The target is a bacterial CENP-V/GFA domain-containing protein.

Target sequence: MGGQETEPVTGGCLCGRVRYEASARPRVHYCHCTMCRRSTGSAFAVLAWIPRRSLRWVGEERPSERRSSPIARRGFCDRCGTPITLAYDHGDEIALHAGTLDQPDAFPPGYHYGVESRLAWVDCGAGLRSGRTKERWG

Starting minibinder sequence: GLVEYLAADPEAFARIAALADSGHSYIHEYNNYRAFAARARARYERSGSEADRRRLESNQRSLRAVIRDMLEDHRRAMRRRARTGELR

Predicted structure:
Amino acid sequence: MGGQETEPVTGGCLCGRVRYEASARPRVHYCHCTMCRRSTGSAFAVLAWIPRRSLRWVGEERPSERRSSPIARRGFCDRCGTPITLAYDHGDEIALHAGTLDQPDAFPPGYHYGVESRLAWVDCGAGLRSGRTKERWG
Amino acid sequence: GLVEYLAADPEAFARIAALADSGHSYIHEYNNYRAFAARARARYERSGSEADRRRLESNQRSLRAVIRDMLEDHRRAMRRRARTGELR
């Protein structure tokens, strides 16, 4: 039983201009929060959290960023529109949208967050623990 | 004022935020920054340092900013509902 290398964490946007590599295994969860839903245009998001220092941008461009709240920045490719990141001003972690991972099946979600806002017709992640936004995230 | 009242009363904040379009996302951000501000206050109370005072003030400003942003979202939601007749 060895401490073997894990599956590499790489990914990027639809058009390929923004690409990343990460040196840490992500903590992955479903996010049912309204801001995540609206920022992706999806019924929910799946966020893969890593330490900021473990992330490297290796493509031709870095993501463009917009504030989605006074404390949050969301990164996206301004060429193709792909949402890529979420980060908080005081946090030392950054989230990657799991749909941008090259090997998304290697890093399945471990829990749900923001379930107060879950759309009634969404049926995913059966058996995983759930958290509300009134509780601490994470 | 209202911002200060909501900063001190999570249940009141949650009631108003529930009517905003991004309501539970704002509850998440609010709770996060209340915790950051509480930690910063405890540190400042121990140290008395100017650096810790500035950190506390920075977290308090961020919390107020989240509250103001939520209130604007709430205002937009109410205006939209009034235009569609939902509040009449």
């Amino acid at each position: 039983m060895g401490g073997q290398e894990t599956e590499p964490v790489t990914g990027g946007c639809l058009c390929g201009r923004v690409r990343y590599e990460a040196s840490a295994r992500p903590r992955v969860h479903y996010c049912h929060c309204t801001m995540c839903r609206r920022s992706t245009g999806s019924a929910f998001a799946v966020l893969a959290w890593i330490p900021r220092r473990s992330l490297r941008w290796v493509g031709e461009e870095r993501p463009s960023e917009r504030r989605s709240s006074p404390i949050a920045r969301r990164g996206f490719c301004d060429r193709c529109g792909t949402p890529i990141t979420l980060a908080y001003d005081h946090g030392d972690e950054i989230a990657l949208h799991a749909g941008t991972l090259d090997q998304p099946d290697a890093f399945p979600p471990g829990y749900h967050y923001g379930v107060e806002s879950r759309l009634a017709w969404v049926d995913c992640g059966a058996g995983l623990r759930s958290g509300r936004t009134k509780e601490r995230w994470g | 004022g209202l911002v200060e009242y909501l900063a001190a009363d999570p249940e009141a904040f949650a009631r108003i935020a529930a009517l905003a379009d991004s309501g539970h996302s704002y509850i998440h951000e609010y709770n996060n920054y209340r915790a950051f501000a509480a930690r910063a206050r405890a540190r400042y109370e121990r140290s008395g340092s100017e650096a810790d005072r500035r950190r506390l003030e920075s977290n308090q400003r961020s919390l107020r900013a989240v509250i103001r942003d939520m209130l604007e979202d709430h205002r937009r939601a109410m205006r939209r509902r009034a235009r569609t007749g939902e509040l009449r």

All structures and outcomes described here are computed predictions of the binding interface, not measurements.

The first design makes the mutation S62->T in helix 4 of the starting binder, whose placement on the target is too uncertain to assign contacts to S62. The mutation is likely a setback. The variant cannot be placed reliably either, so no structural reason can be given, and the starting binder remains the current lead.

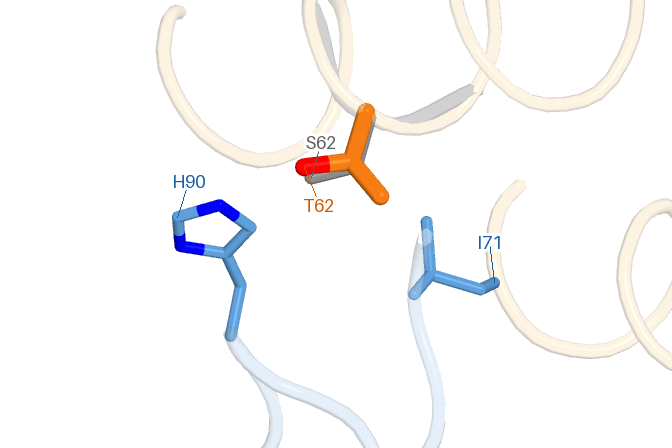
S62->T near target I71 and H90, with the old binder laid onto the new pose, the old side chain in gray, the new one in orange and target residues in blue. Only one of the repeated predictions is pictured each time, with dashes for its possible hydrogen bonds; only those that persist from model to model count as bonds in the text.

H24->R changes a helix 3 histidine whose contacts are likewise unknown. Calculations indicate that the mutation disfavors complex formation. The pose is still unsettled, leaving the loss unexplained, and H24 stays.

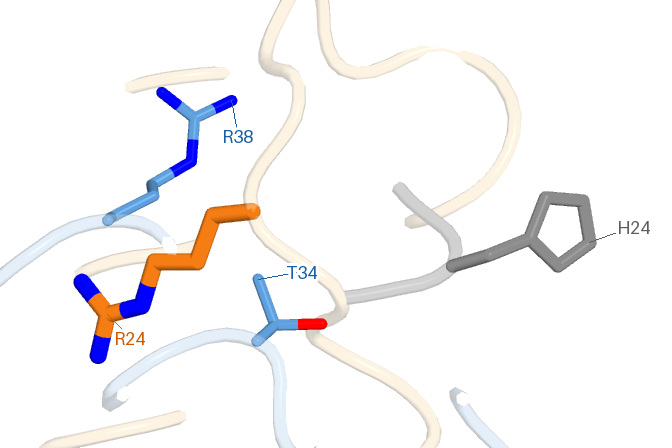
H24->R near target T34 and R38, with the old binder laid onto the new pose.

I27->D puts a charge in place of a hydrophobic helix 3 residue, again with no assignable partners. The mutation is expected to weaken binding. No dependable pose emerges to show why, and the mutation is dropped.

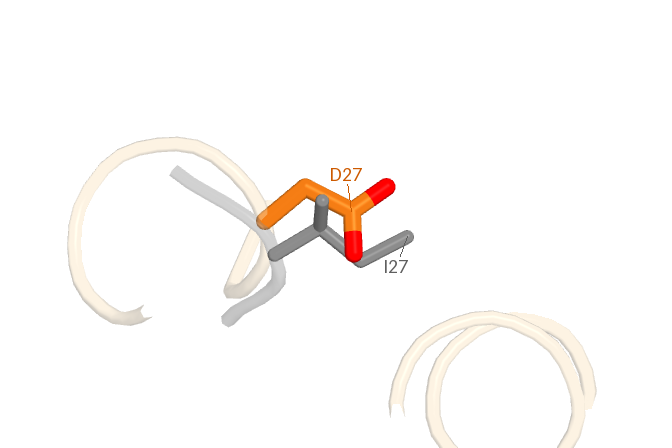
I27->D, with the old binder laid onto the new pose and no target residue near enough to draw.

In helix 4, N59->I replaces a polar residue whose contacts are also undefined. Introduced into the current lead, it produces a large gain in predicted binding. The binder now adopts a credible pose, with I59 against target H90. A nonpolar surface for the histidine ring plausibly helps seat the binder. This design becomes the current lead.

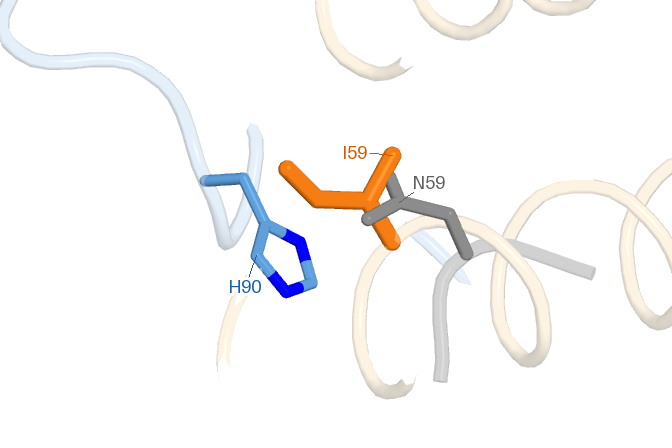
N59->I with target H90.

S25->M alters a helix 3 serine that contacts target C33 and M35 and hydrogen bonds to the backbone of target T34 and M35. With this mutation, the binder likely ranks far below the current lead. M25 touches target M35 but makes neither bond, and binder S22 and Y26 lose their contacts with this patch, although binder N32 gains a hydrogen bond to target R136. The longer side chain probably disrupts a close polar fit, so S25 stays.

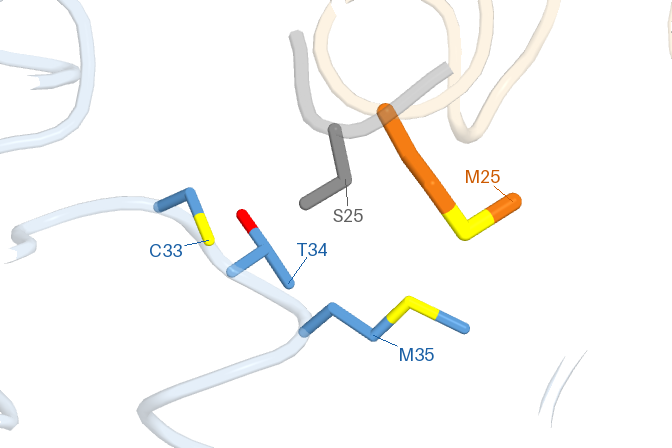
S25->M with target C33, T34 and M35.

N31->E changes a helix 3 residue that hydrogen bonds to the backbone of target T133 and rests against target R136 and W137. With this mutation, the binder is predicted to bind less avidly. E31 finds no lasting partner, and binder S22 and I27 each lose contact with part of the target, despite a new salt bridge from binder E11 to target K134. Glutamate lacks the amide hydrogen bond donor of asparagine, which may explain the loss. N31 is kept.

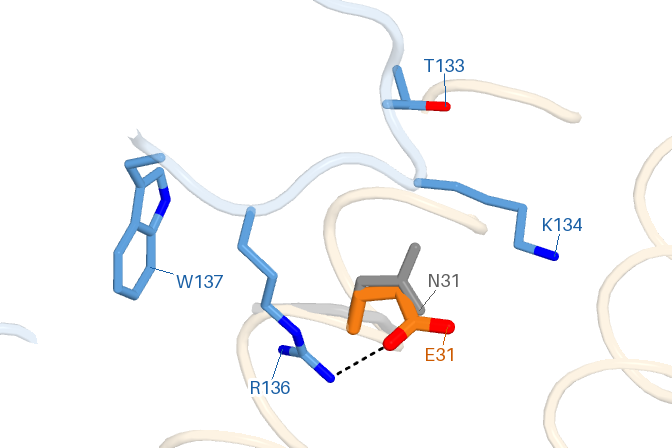
N31->E with target T133, K134, R136 and W137.

H24->D replaces a histidine that now lies against target E116 and bonds through its own backbone to target T133. This mutation is likely an improvement. D24 preserves those interactions, touches target C33 and T34, and hydrogen bonds to target S117 and to the side chain and backbone of T34. These bonds apparently outweigh the nearby negative charge of E116 and the loss of contacts from binder S25 to target C33 and binder N31 to target W137. The mutation joins N59->I in the current lead.

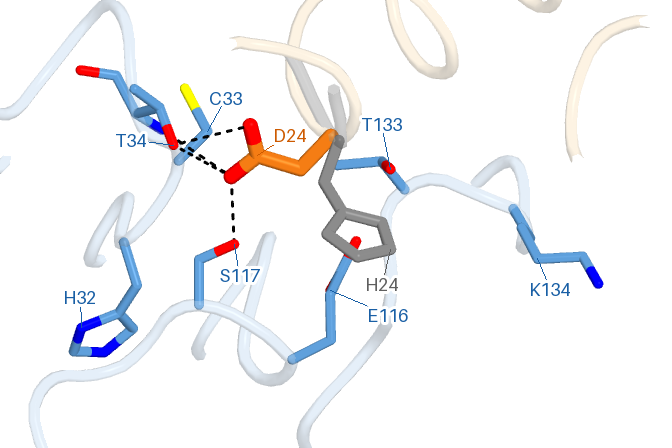
H24->D with target H32, C33, T34, E116, S117, T133 and K134.

N32->G removes a helix 3 side chain that hydrogen bonds to target R136. Calculations indicate that the change is neutral toward complex formation. G32 only grazes target W137, suggesting that the lost bond contributes little. The current lead is unchanged.

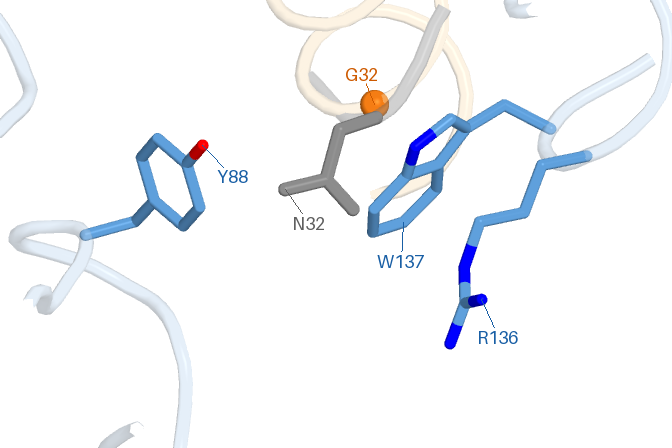
N32->G with target Y88, R136 and W137.

E29->I replaces a helix 3 glutamate that hydrogen bonds to target S69 and contacts target I71 and Y88. The prediction is that it greatly weakens binding. I29 keeps the packing but cannot bond to S69. Binder D24 also loses contact with target E116, and binder S25 its bond to the backbone of target T34. The carboxylate may help hold the helix in position, and E29 is retained.

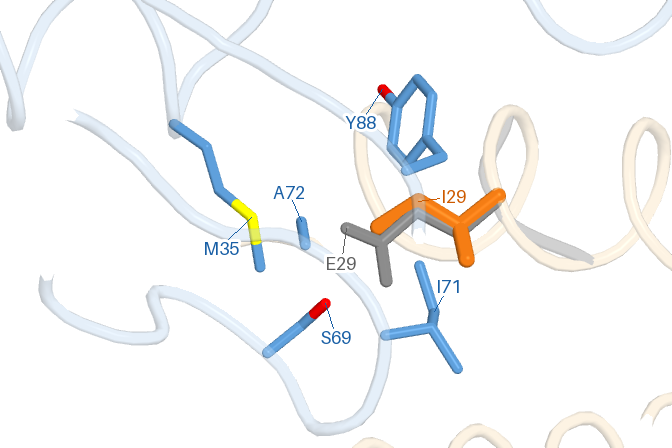
E29->I with target M35, S69, I71, A72 and Y88.

S25->E returns to the serine that touches target M35 and bonds to the backbone of target T34 and M35. In the current lead, it produces a large loss in computed binding. E25 still meets M35 and bonds to target Y88, but that seems a poor substitute for the backbone hydrogen bonds. The mutation is set aside.

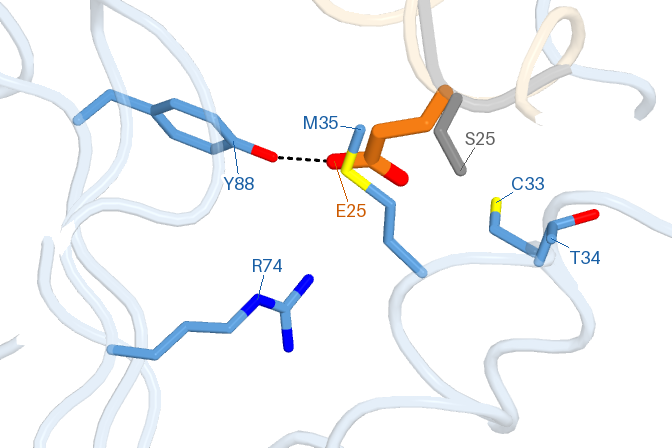
S25->E with target C33, T34, M35, R74 and Y88.

N32->M exchanges the asparagine bonded to target R136 for a flexible, nonpolar residue. With it, the binder likely ranks above the current lead. M32 lies against target Y88 and W137, and binder A35 also gains contact with W137. Methionine conforms well to aromatic rings, which probably matters more here than the hydrogen bond. The mutation is carried forward with H24->D and N59->I.

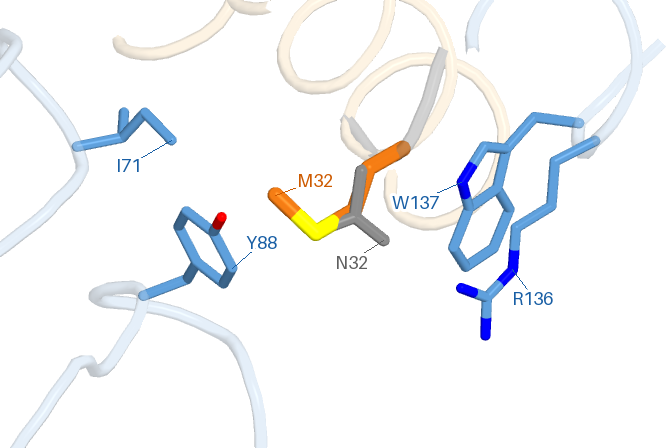
N32->M with target I71, Y88, R136 and W137.

A14->T alters a helix 2 residue with no persistent target contact. The binder is expected to bind much as before. T14 only brushes target K134, apparently too lightly to matter, and A14 stays.

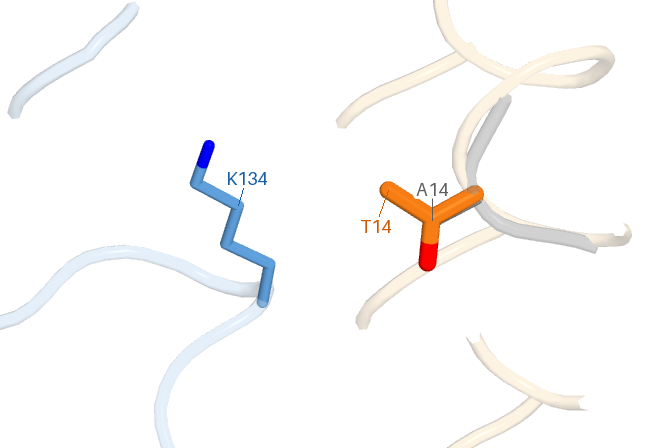
A14->T with target K134.

F36->Q replaces a helix 3 aromatic ring that rests on target H90 and G91. It is likely a setback. Q36 makes only marginal contact with H90, suggesting that a polar amide covers this loop less well than a broad ring. F36 is kept.

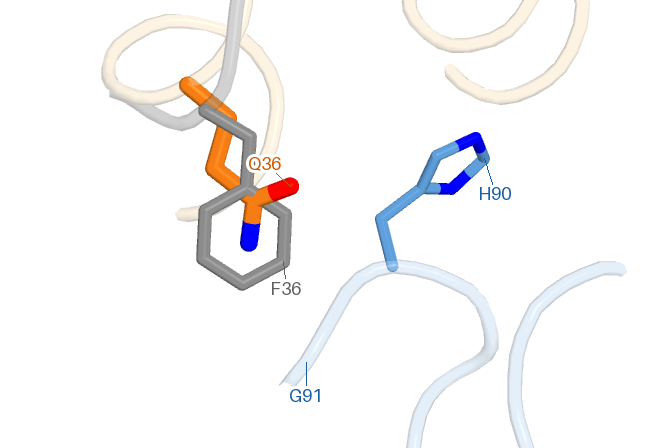
F36->Q with target H90 and G91.

S25->Y substitutes an aromatic residue for the serine, which in the current lead touches target M35 and bonds to its backbone. Calculations indicate that this disfavors complex formation. Y25 contacts target C33 and M35, but the backbone bond disappears, and binder S22 and Y26 disengage from this patch. Tyrosine costs less than methionine or glutamate did in earlier leads, so size alone is an incomplete explanation; all three lose the bonding to the target backbone. S25 stays.

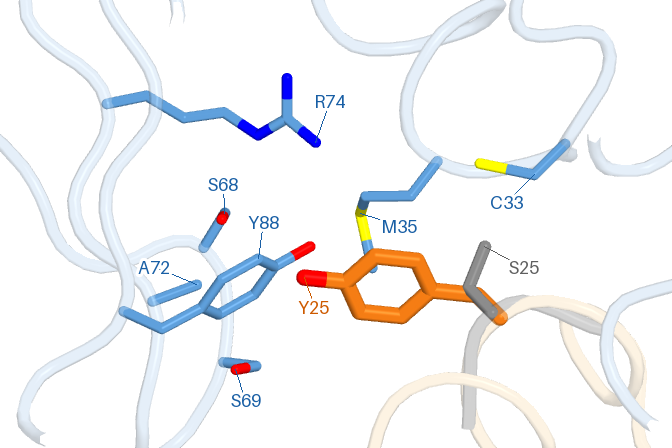
S25->Y with target C33, M35, S68, S69, A72, R74 and Y88.

Y33->M changes a helix 3 tyrosine that contacts target I71 and H90 and hydrogen bonds to the side chain and backbone of H90. Binding is expected to be essentially unchanged. M33 keeps the packing without the bonds, binder H28 and E29 gain contact with target Y88, and binder S62 replaces S58 in bonding to H90. These adjustments may compensate for the missing hydroxyl. The current lead keeps Y33.

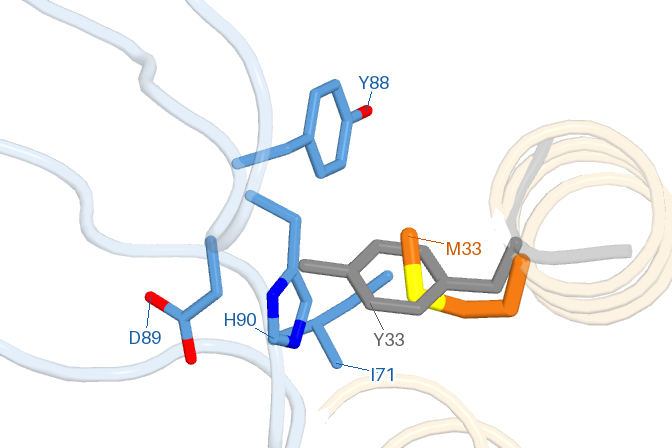
Y33->M with target I71, Y88, D89 and H90.

F36->D puts a short acid in place of the ring that covers target H90 and G91. Introduced into the current lead, it produces a large loss in predicted binding. D36 scarcely reaches H90, binder M32 and A35 separate from target W137, and binder R55 loses its bond to the H90 backbone, although binder E29 gains contact with target Y88. As with glutamine, losing the ring probably hurts, and the wider disruption may explain the greater cost. F36 remains.

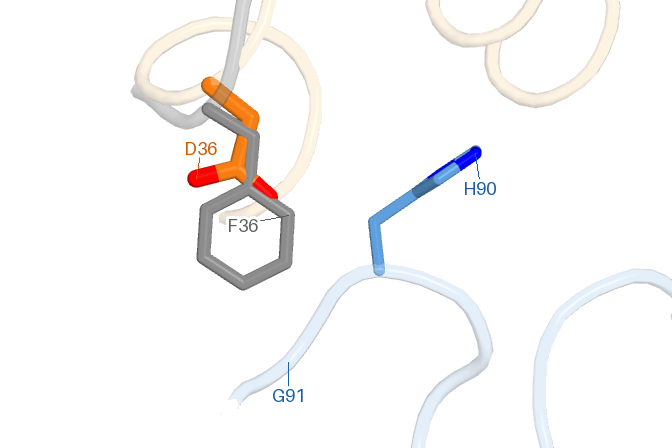
F36->D with target H90 and G91.

S22->L enlarges a binder loop residue that touches target T34 and M35. With it, the binder likely ranks alongside the current lead. L22 keeps those contacts and also reaches target R38, an addition that seems to bring no net benefit. The mutation is not adopted.

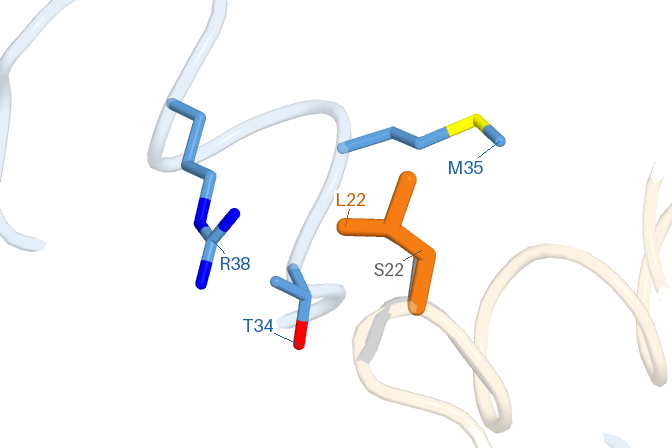
S22->L with target T34, M35 and R38.

E11->M removes the charge from a helix 2 residue that has no stable target partner in the current lead. The binder is predicted to bind about as avidly as before. M11 also forms no lasting contact, consistent with a position outside the main interface, and E11 stays.

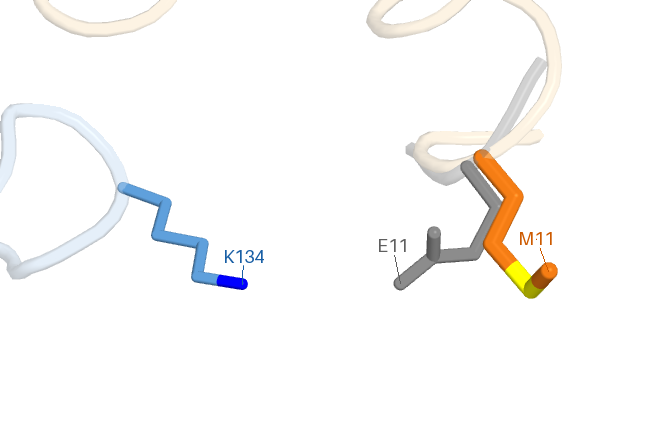
E11->M with target K134.

The best design of the series combines H24->D, N32->M and N59->I. It has a confidently modelled interface and ranks far above the starting binder in predicted binding.

Final sequence: GLVEYLAADPEAFARIAALADSGDSYIHEYNMYRAFAARARARYERSGSEADRRRLESIQRSLRAVIRDMLEDHRRAMRRRARTGELR

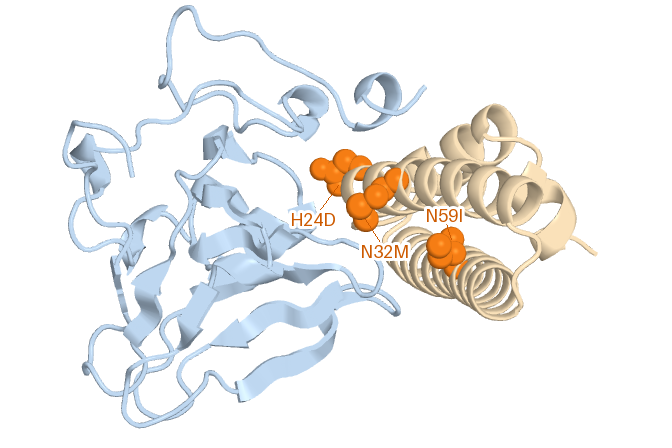
The whole final complex, with the target in pale blue, the binder in pale orange and side chains that differ from the start as orange spheres.

The predictions favor a binder that meets this target mainly through helix 3, supported by helix 4. The early part of helix 3 calls for specific polar side chains: aspartate at 24 for target T34 and S117, serine at 25 for the backbone of target M35, glutamate at 29 for target S69, and asparagine at 31 for the backbone of target T133. Binder H28 also bonds to target Y88 and Y113, though no mutation tests its importance.

Farther along, the predictions favor nonpolar surfaces against the target's rings: methionine at 32 for target Y88 and W137, phenylalanine at 36 for target H90 and G91, and isoleucine at 59 for H90. Binder position 33 accepts tyrosine or methionine, and the mutations tried at 11, 14 and 22 make little difference. The predictions argue against larger residues at 25, isoleucine at 29, glutamate at 31, and a polar or acidic replacement for the ring at 36.